Interviewer: The target is an acyl-CoA thioesterase from Balneolaceae.
Target sequence: MIQFPDRQPIISSTHTLRSRYGETDQMGYVYYGRYPEFFEVARTEMMRDAGLTYRKLEEDGFMLPVISMEIDYRKPVLYDEEMQIEVMLFDRPHIKLHTYYRITTSRSSKPHVNGKVTLCFVDAETRKPVEAPNALIERIRKE
Starting binder, a minibinder of 69 residues: MKIKFDPAGSTVKAPFEEGDTWVVRFTMKGGHLIIEPDNPAKPVSLKEIQELIESFMEFLRKNKFKIFR

Structure prediction before any mutation:
Amino acid sequence: MIQFPDRQPIISSTHTLRSRYGETDQMGYVYYGRYPEFFEVARTEMMRDAGLTYRKLEEDGFMLPVISMEIDYRKPVLYDEEMQIEVMLFDRPHIKLHTYYRITTSRSSKPHVNGKVTLCFVDAETRKPVEAPNALIERIRKE
Amino acid sequence: MKIKFDPAGSTVKAPFEEGDTWVVRFTMKGGHLIIEPDNPAKPVSLKEIQELIESFMEFLRKNKFKIFR
Repeated sequence: MIQFPDRQPIISSTHTLRSRYGETDQMGYVYYGRYPEFFEVARTEMMRDAGLTYRKLEEDGFMLPVISMEIDYRKPVLYDEEMQIEVMLFDRPHIKLHTYYRITTSRSSKPHVNGKVTLCFVDAETRKPVEAPNALIERIRKE
Repeated sequence: MKIKFDPAGSTVKAPFEEGDTWVVRFTMKGGHLIIEPDNPAKPVSLKEIQELIESFMEFLRKNKFKIFR
């Protein structure tokens, strides 16, 4: 069970997606492996809104690989359902970026899927962990 | 790379090749999945994570484990 911090996130944003026919199995459930993609979409938009796109990060010589992922599969998302994917940041990043996710639909007041994704800032040339870029830290603080 | 799975409540180490490895741990208990490709110098892509998840879920399904609560 993912433990969400018992405090307000410093960034929270919600991305809306509708599941498509090709994203579901024969039972009509969204493929279990699609949820990491939904997390990534939401994280990408959150970072863009904070002024640090993945493109800019790469241009500046950084990588941001996933080093841990936790998923709570509580209730399936079905074919043609609209999902709200909330992505949350509770702490300013240093070397690691800790992100949290809730996926909800109109069928339930409780999350269908929760996520926790930990990423690590890495120098693209040396492949060694580094501190988050100052530009990101400053933008997150003002948000 | 060959990946061996153990039933729910276990951590699965992958890859199984000696010498130049990183650990990918899969643990599943009560609908909770943990994936730890815990070496940033050898990142696992989103596509690889998706494939690992689908392979693991198929293993659980064939062995009659419940995935959703």
Everything said here about structure or binding comes from computation; no assay stands behind it.

Interviewer: Round one makes three replacements in the starting design, which serves as the first template: I34K in strand 3, and Q50A and E54D in helix 1. In the predictions, do they do anything to binding at all?

Designer: Not really; the combination is predicted to be neutral, so the template stays as it is. The binder's I34 rests against the target's E70, and K34 does the same. Q50 uses its side chain to hydrogen-bond the target's E37 and the backbone of G33, while A50 keeps only the packing against G33. D54 still hydrogen-bonds the backbone of the target's Y32 and G33, as E54 does, but loses its packing on G33. My inference is that losing Q50's polar contacts costs little here, though a gain from another replacement could be hiding a cost.

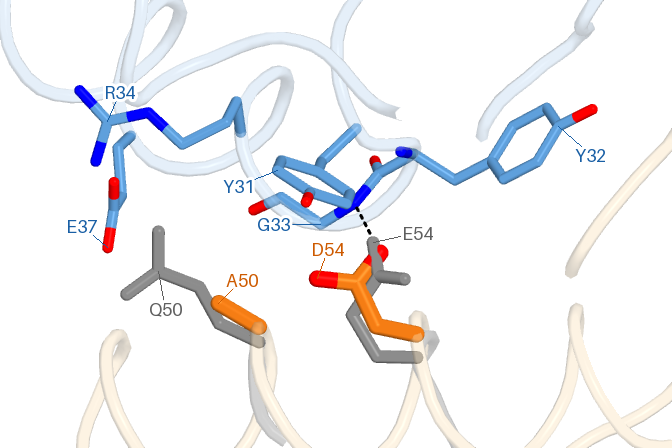
Binder replacements E54D and Q50A beside target residues Y31, Y32, G33, R34 and E37, with the old side chains gray, the new ones orange and the target's residues blue. Throughout, dashed lines are the polar contacts of just the one model drawn; the discussion ignores those that don't recur across predictions.

Interviewer: Round two goes back to the template and combines K13I and E18L, both in strand 1, with I34K again. Could these give the binder a tighter hold on the target?

Designer: Yes, a tighter hold is predicted, and all three replacements are carried into the template. Neither position 13 nor position 18 has a steady contact with the target, before or after. K34 packs on the target's E70, as I34 does, and the binder's H32 loses its packing on the target's D72. A lysine beside an acidic residue is sensible chemistry, but the contacts don't explain the gain. Nor can it be assigned to one replacement, since all three arrive together.

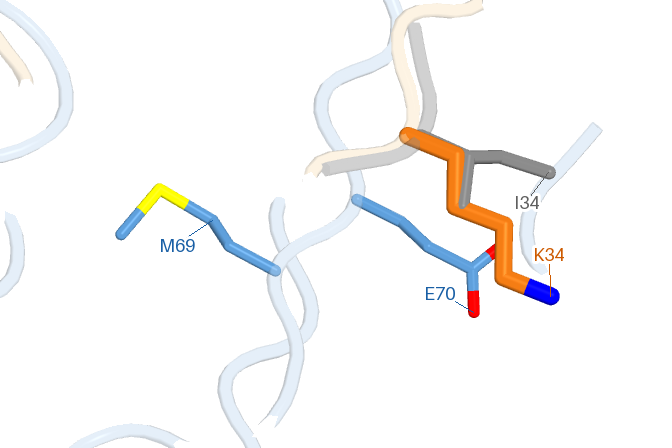
Binder replacement I34K beside target residues M69 and E70.

Interviewer: Round three has one replacement, F68Y, in the loop near the end of the binder. Is this variant predicted to be a stronger binder than the template?

Designer: Yes, stronger, and Y68 joins the template. F68 packs on the target's Y29, Y32, Y73, R74, K75 and P76. Y68 keeps all of those except Y29, and the neighboring R69 gains a backbone-to-backbone hydrogen bond with the target's R74. Because nothing else changes, the predicted gain belongs to this replacement. The likely reason is that tyrosine keeps the aromatic ring and adds a polar hydroxyl, which suits a patch that mixes rings with charged side chains.

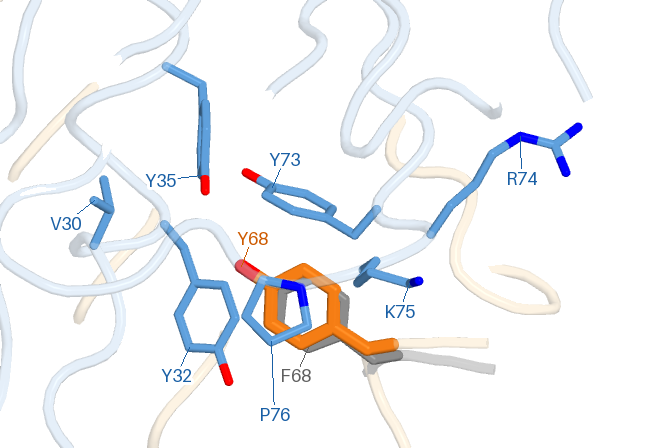
Binder replacement F68Y beside target residues V30, Y32, Y35, Y73, R74, K75 and P76.

Interviewer: Round four tries M57A and R61E in helix 1, along with Y68M in that same loop. Do they do anything to predicted binding at all?

Designer: Yes, they are expected to weaken it, and by a lot, so the template is unchanged. In the template, M57 packs on the target's Y32 and Y73, R61 sits only at the fringe of Y32, and Y68 covers Y32, Y73, R74, K75 and P76. The model can't place the variant reliably, so there are no new contacts to compare. I'd infer that trimming M57 and removing the ring at 68 both strip cover from the target's Y32 and Y73, but the round can't divide the blame.

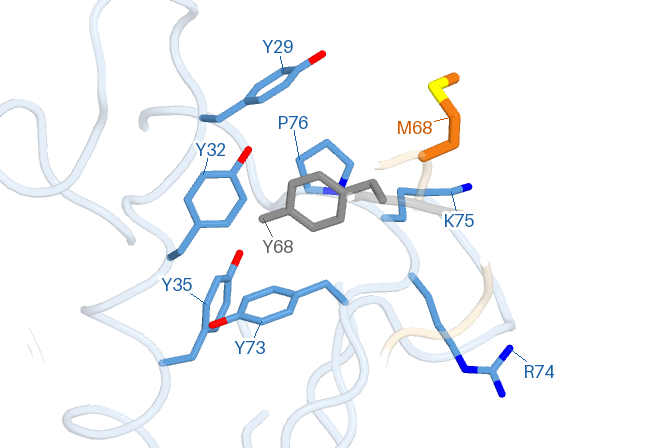
Binder replacement Y68M, laid onto the earlier design's pose, beside target residues Y29, Y32, Y35, Y73, R74, K75 and P76.

Interviewer: Round five combines L33V and K34R, neighbors in strand 3, with I53V in helix 1. Could they give the binder a tighter hold?

Designer: No, a much looser hold is predicted, and the template stands. L33 packs on the target's Y73 and pairs backbone to backbone with I71. K34 lies against the target's E70, and I53 packs on Y32, G33 and P36. Again the model settles on no trustworthy arrangement for the variant. K34R keeps the positive charge, whereas the two valines are smaller than what they replace, so lost greasy surface is a reasonable suspicion, not a proven cause.

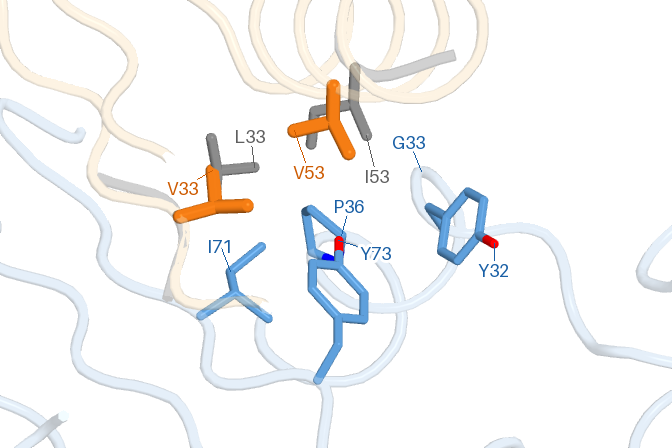
Binder replacements I53V and L33V beside target residues Y32, G33, P36, I71 and Y73.

Interviewer: Round six takes P37A, in the loop after strand 3, with L46A and Q50R in helix 1. Is the variant predicted to be a stronger binder than the template?

Designer: No, far weaker, so nothing is carried forward. This time the pose is readable. A37 still packs on the target's I67 and adds a backbone-to-backbone hydrogen bond with it. A46 keeps the target's E37 and E40 but loses P36, which L46 covers. R50 forms a salt bridge with the target's E37 while sitting close to R34, which carries the same charge. The smaller side chain at 46 may contribute, but such mixed contacts don't account for so large a drop.

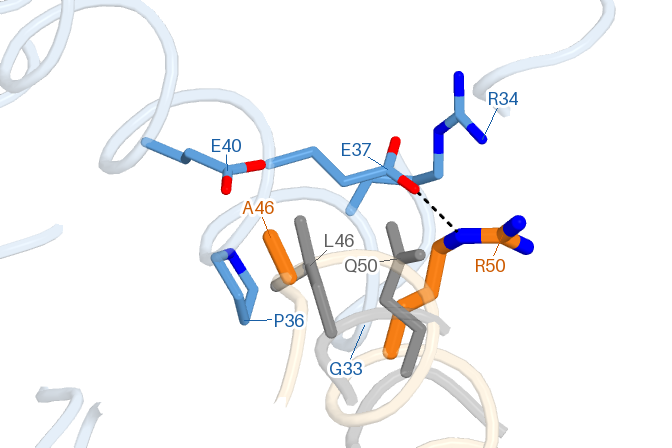
Binder replacements Q50R and L46A beside target residues G33, R34, P36, E37 and E40.

Interviewer: Round seven returns to position 37 with P37L, and adds S45P in the loop just before helix 1. Do these do anything to predicted binding?

Designer: Yes, they are predicted to strengthen it, and both enter the template. P37 packs only on the target's I67. L37 packs on I67 and V66 and gains a backbone-to-backbone hydrogen bond with I67. Nearby, the binder's P40 picks up the target's C120. Position 45 has no steady contact with either residue. Leucine's larger greasy side chain suits the target's V66 and I67, which is a plausible reason, but S45P may also have a share in the gain.

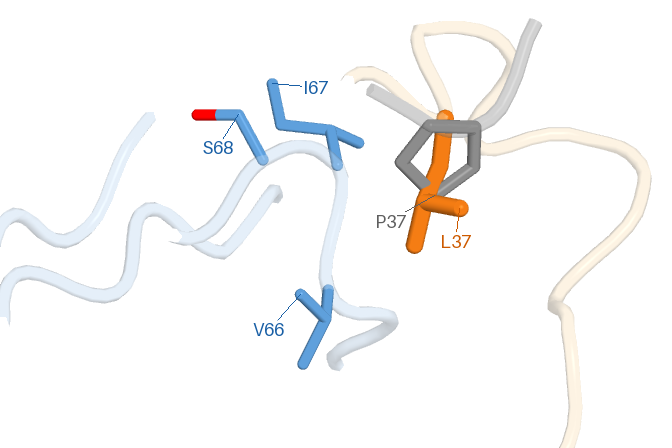
Binder replacement P37L beside target residues V66, I67 and S68.

Interviewer: Round eight puts L46I and Q50A in helix 1 and R69S at the binder's last residue. Could they give a tighter hold?

Designer: No, the hold is expected to stay similar, and the template is kept. I46 packs on the target's P36, E37 and E40, just as L46 does. A50 gives up Q50's hydrogen bonds but still touches the target's G33 and E37. S69 keeps the backbone-to-backbone hydrogen bond with the target's Y73 and loses the one with R74. At 46, isoleucine is as large and greasy as leucine, which probably explains why the contacts survive.

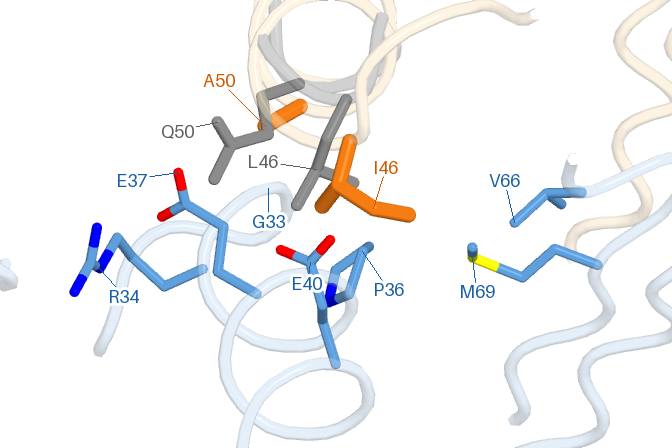
Binder replacements L46I and Q50A beside target residues G33, R34, P36, E37, E40, V66 and M69.

Interviewer: Round nine has G9N in a loop, G19P in strand 1 and E36D at the end of strand 3. Is this variant predicted to be stronger than the template?

Designer: No, equivalent, so the template doesn't move. Positions 9 and 19 have no steady contact with the target before or after. E36 only grazes the target's I67, and D36 grazes I67 and S68. The likely reason is simply that these positions have little to do at the interface, and E36D keeps the same charge.

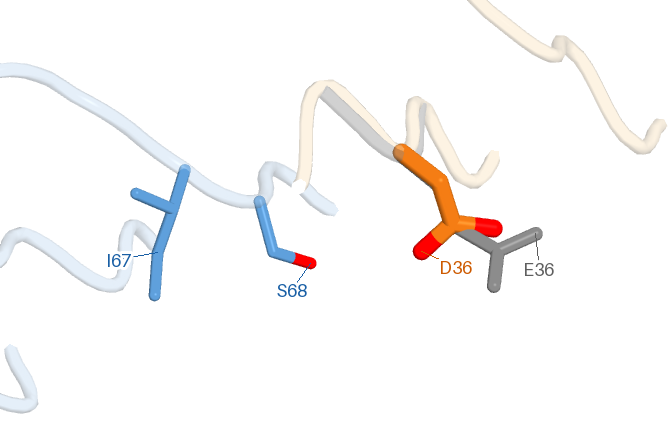
Binder replacement E36D beside target residues I67 and S68.

Interviewer: Round ten goes back to strand 3 with L33I and K34I, plus E54D in helix 1. Do they do anything to predicted binding at all?

Designer: Yes, they are predicted to weaken it severely, and the template stays. L33 packs on the target's Y73 and pairs with I71 through the backbone. K34 packs on E70, and E54 touches Y31 and hydrogen-bonds the backbone of Y32 and G33. The variant has no dependable pose, so its own contacts are unknown. K34I removes a positive charge next to the target's acidic E70, which may hurt, yet the starting design also has isoleucine there. The cause stays open among the three.

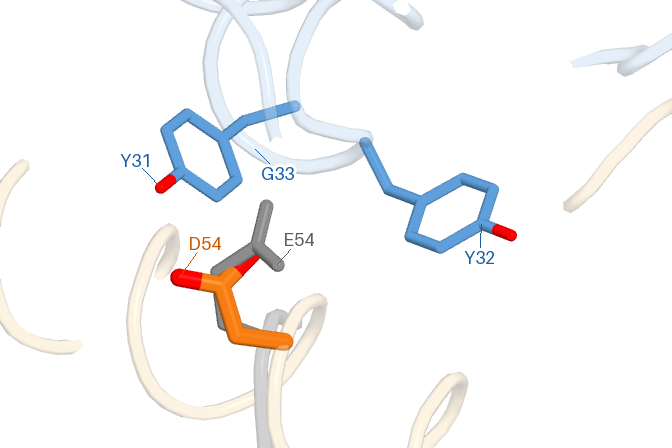
Binder replacement E54D, laid onto the earlier design's pose, beside target residues Y31, Y32 and G33.

Interviewer: Round eleven tries D38N in the loop after strand 3, with L46Y and I53P in helix 1. Could these tighten the hold?

Designer: No, a far looser hold is predicted, and none is kept. D38 pairs backbone to backbone with the target's I67, L46 packs on P36, E37 and E40, and I53 packs on Y32, G33 and P36. The model gives no reliable placement for the variant. Proline fits poorly in the middle of a helix, so I53P is a fair suspect, though L46Y also puts a bulkier, more polar side chain into the interface.

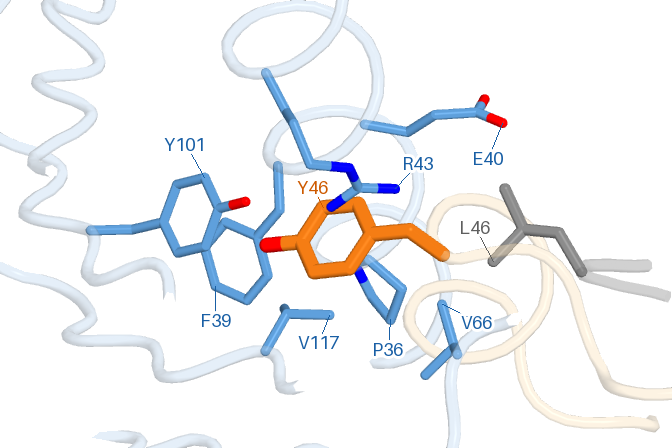
Binder replacement L46Y, laid onto the earlier design's pose, beside target residues P36, F39, E40, R43, V66, Y101 and V117.

Interviewer: Round twelve is a smaller set: Q50A and R69S, without the change at 46. Is this one predicted to be stronger than the template?

Designer: No, equivalent, and the template remains. A50 keeps packing on the target's G33 but loses Q50's hydrogen bonds to E37 and to the G33 backbone. S69 keeps its backbone pairing with the target's Y73 and drops the one with R74. L46 also loses its touch on E37. The inference is that these polar contacts at the edges add little to predicted binding, at least while the greasy contacts around them hold.

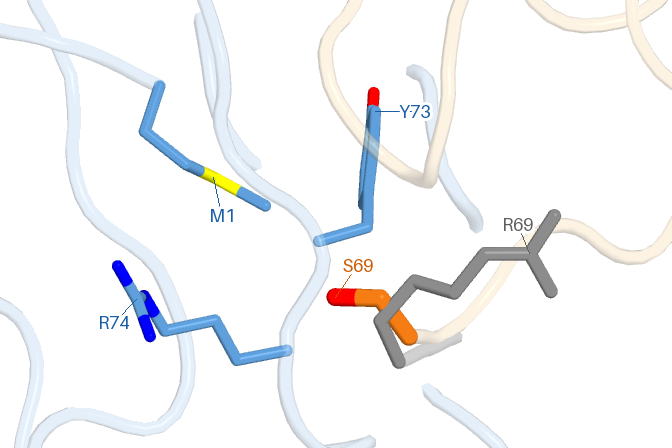
Binder replacement R69S beside target residues M1, Y73 and R74.

Interviewer: Round thirteen has K34Y in strand 3, P40F in the loop before helix 1, and I53H in the helix. Do they do anything to predicted binding?

Designer: Yes, they are predicted to weaken it greatly, so the template holds. K34 packs on the target's E70, P40 on I67, C120 and V122, and I53 on Y32, G33 and P36. No trustworthy pose emerges for the variant. Histidine is more polar than isoleucine and suits a greasy contact less well, which may be part of the trouble, but the other two replacements can't be cleared.

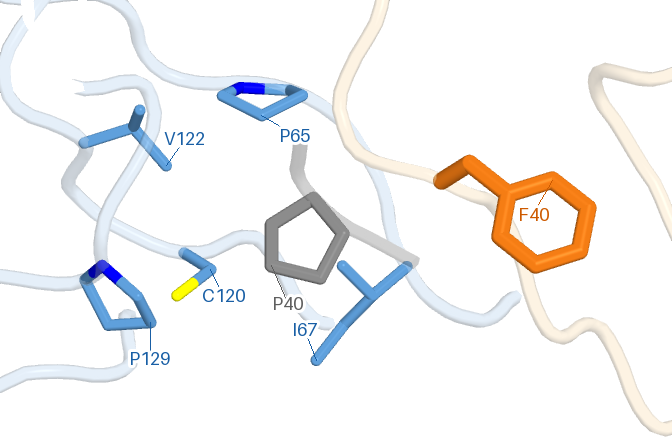
Binder replacement P40F, laid onto the earlier design's pose, beside target residues P65, I67, C120, V122 and P129.

Interviewer: Round fourteen pairs I53K in helix 1 with I67A in the closing loop. Could they give the binder a tighter hold?

Designer: No, a much looser one is predicted, and the template is untouched. I53 packs on the target's Y32, G33 and P36, while I67 packs on Y32 and Y73. The variant can't be placed with confidence. One replacement brings a charge and the other cuts a side chain short, so both probably take greasy cover away from the target's Y32. Which matters more is unknown.

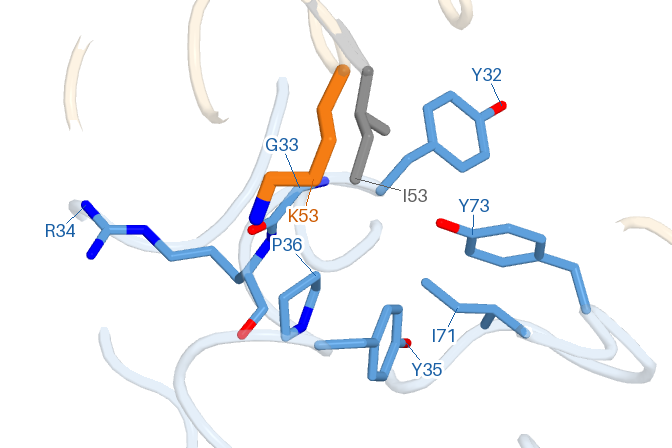
Binder replacement I53K, laid onto the earlier design's pose, beside target residues Y32, G33, R34, Y35, P36, I71 and Y73.

Interviewer: Round fifteen combines K34N in strand 3, M57W in helix 1 and Y68R in the closing loop. Is the variant predicted to be stronger than the template?

Designer: No, far weaker, so the template stays. N34 still packs on the target's E70, and W57 still packs on Y32 and Y73. The break is at 68, where Y68 covers Y32, Y73, R74, K75 and P76 and R68 has no steady contact at all. The neighboring I67 also lets go of the target's Y32 and Y73, and Q50 loses its hydrogen bond to E37. Arginine is a poor match for the target's positively charged R74 and K75, a likely factor but not an isolated one.

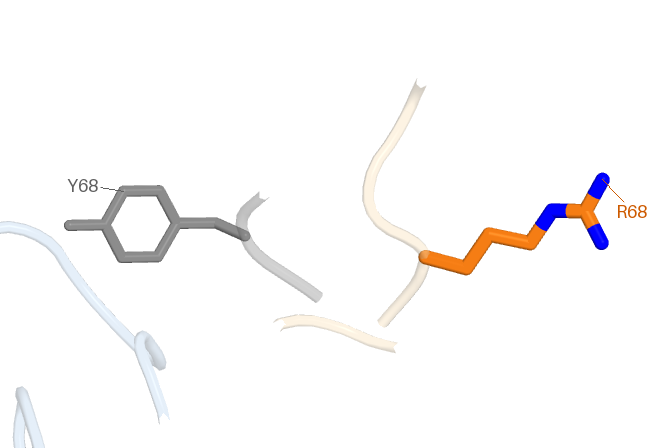
Binder replacement Y68R, with the old binder laid onto the new pose and no target residue close enough to be drawn.

Interviewer: Round sixteen keeps Y68R but pairs it with E36K at the end of strand 3 and I53L in helix 1. Do they do anything to predicted binding at all?

Designer: Yes, they are predicted to weaken it, though less drastically than the last set, and the template is retained. R68 now hydrogen-bonds the target's Y32 and packs on Y32 and P76, but Y73, R74 and K75 are lost. L53 keeps the target's G33 and P36 and loses Y32. K36 only grazes I67, as E36 does. Swapping a ring for a positive charge near R74 and K75 again looks unfavorable, with I53L as a possible accomplice.

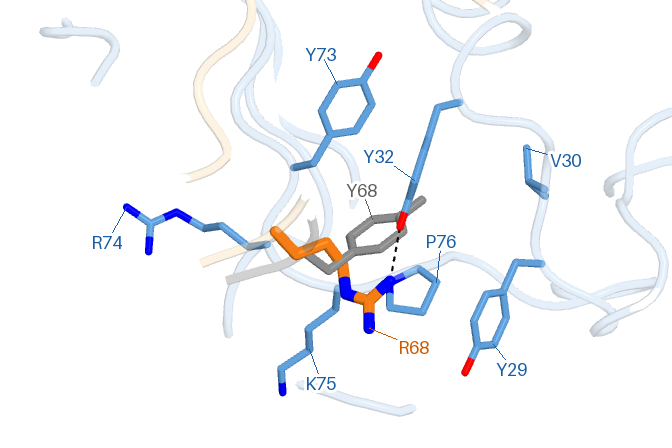
Binder replacement Y68R beside target residues Y29, V30, Y32, Y73, R74, K75 and P76.

Interviewer: Round seventeen makes P7E and T21G, both in loops, and W22I in strand 2. Could these tighten the hold?

Designer: Yes, a tighter hold is predicted, and all three go into the template. None of the three positions has a steady contact with the target, before or after. The contacts therefore don't explain the gain, and the round doesn't show which replacement matters.

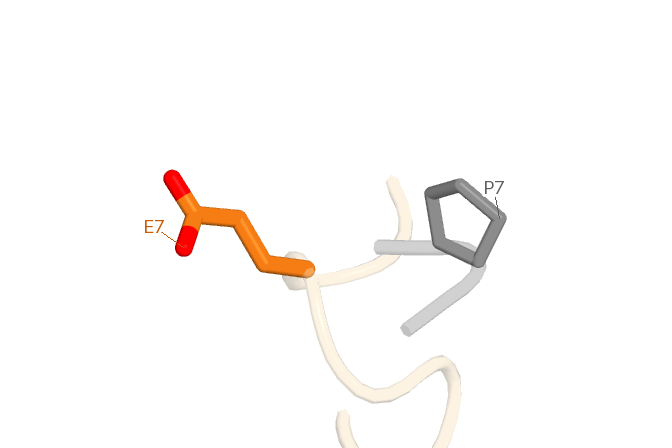
Binder replacement P7E, with the old binder laid onto the new pose and no target residue close enough to be drawn.

Interviewer: Where does that leave the template?

Designer: That last template is the best design overall, predicted to be far better than the start. It carries P7E, K13I, E18L, T21G, W22I, I34K, P37L, S45P and F68Y.
Final binder: MKIKFDEAGSTVIAPFELGDGIVVRFTMKGGHLKIELDNPAKPVPLKEIQELIESFMEFLRKNKFKIYR

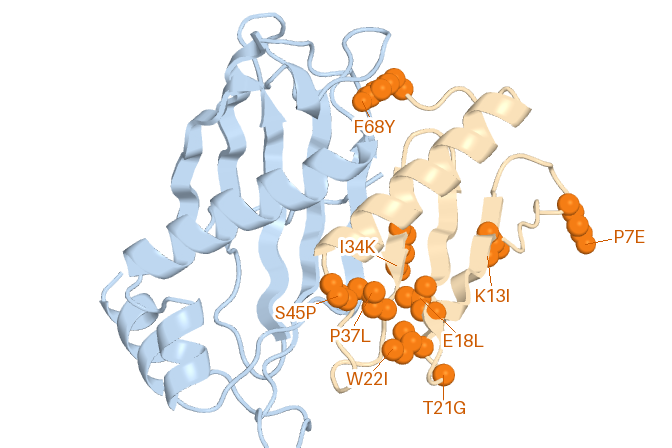
The whole final complex, with the target pale blue, the binder pale orange and the side chains that differ from the start shown as orange spheres.

Interviewer: So what does this target want from a binder?

Designer: The predictions favor a strand, a helix and a closing loop working together. In strand 3, the backbones of G31, L33 and I35 pair with the target's Y73, I71 and M69. Leucine is the safe choice at 33, since both rounds that change it fall far behind, though never alone. At 34, lysine sits well beside the target's E70, but its own benefit is unproven.

In helix 1, the need is for greasy side chains of the right size. I53 faces the target's Y32, G33 and P36, and every round that replaces it, whether with V, P, H, K or L, is predicted to be worse, always with other changes present. M57 is also best left alone on this evidence. Position 46 accepts leucine or isoleucine, while alanine and tyrosine appear only in losing sets. Position 50 is more forgiving, as alanine is neutral in all three of its rounds.

In the loops, leucine at 37 suits the target's V66 and I67, with its credit shared. Position 68 gives the clearest lesson: it wants an aromatic side chain, and tyrosine is predicted to beat phenylalanine on its own. Avoid arginine there, near the target's R74 and K75, and probably methionine too. I67 beside it is worth keeping for its cover on Y32 and Y73, while R69 can become serine at little predicted cost.

Finally, don't ignore positions away from the interface. Two of the improving rounds include changes that never touch the target, and the contacts can't say why they help.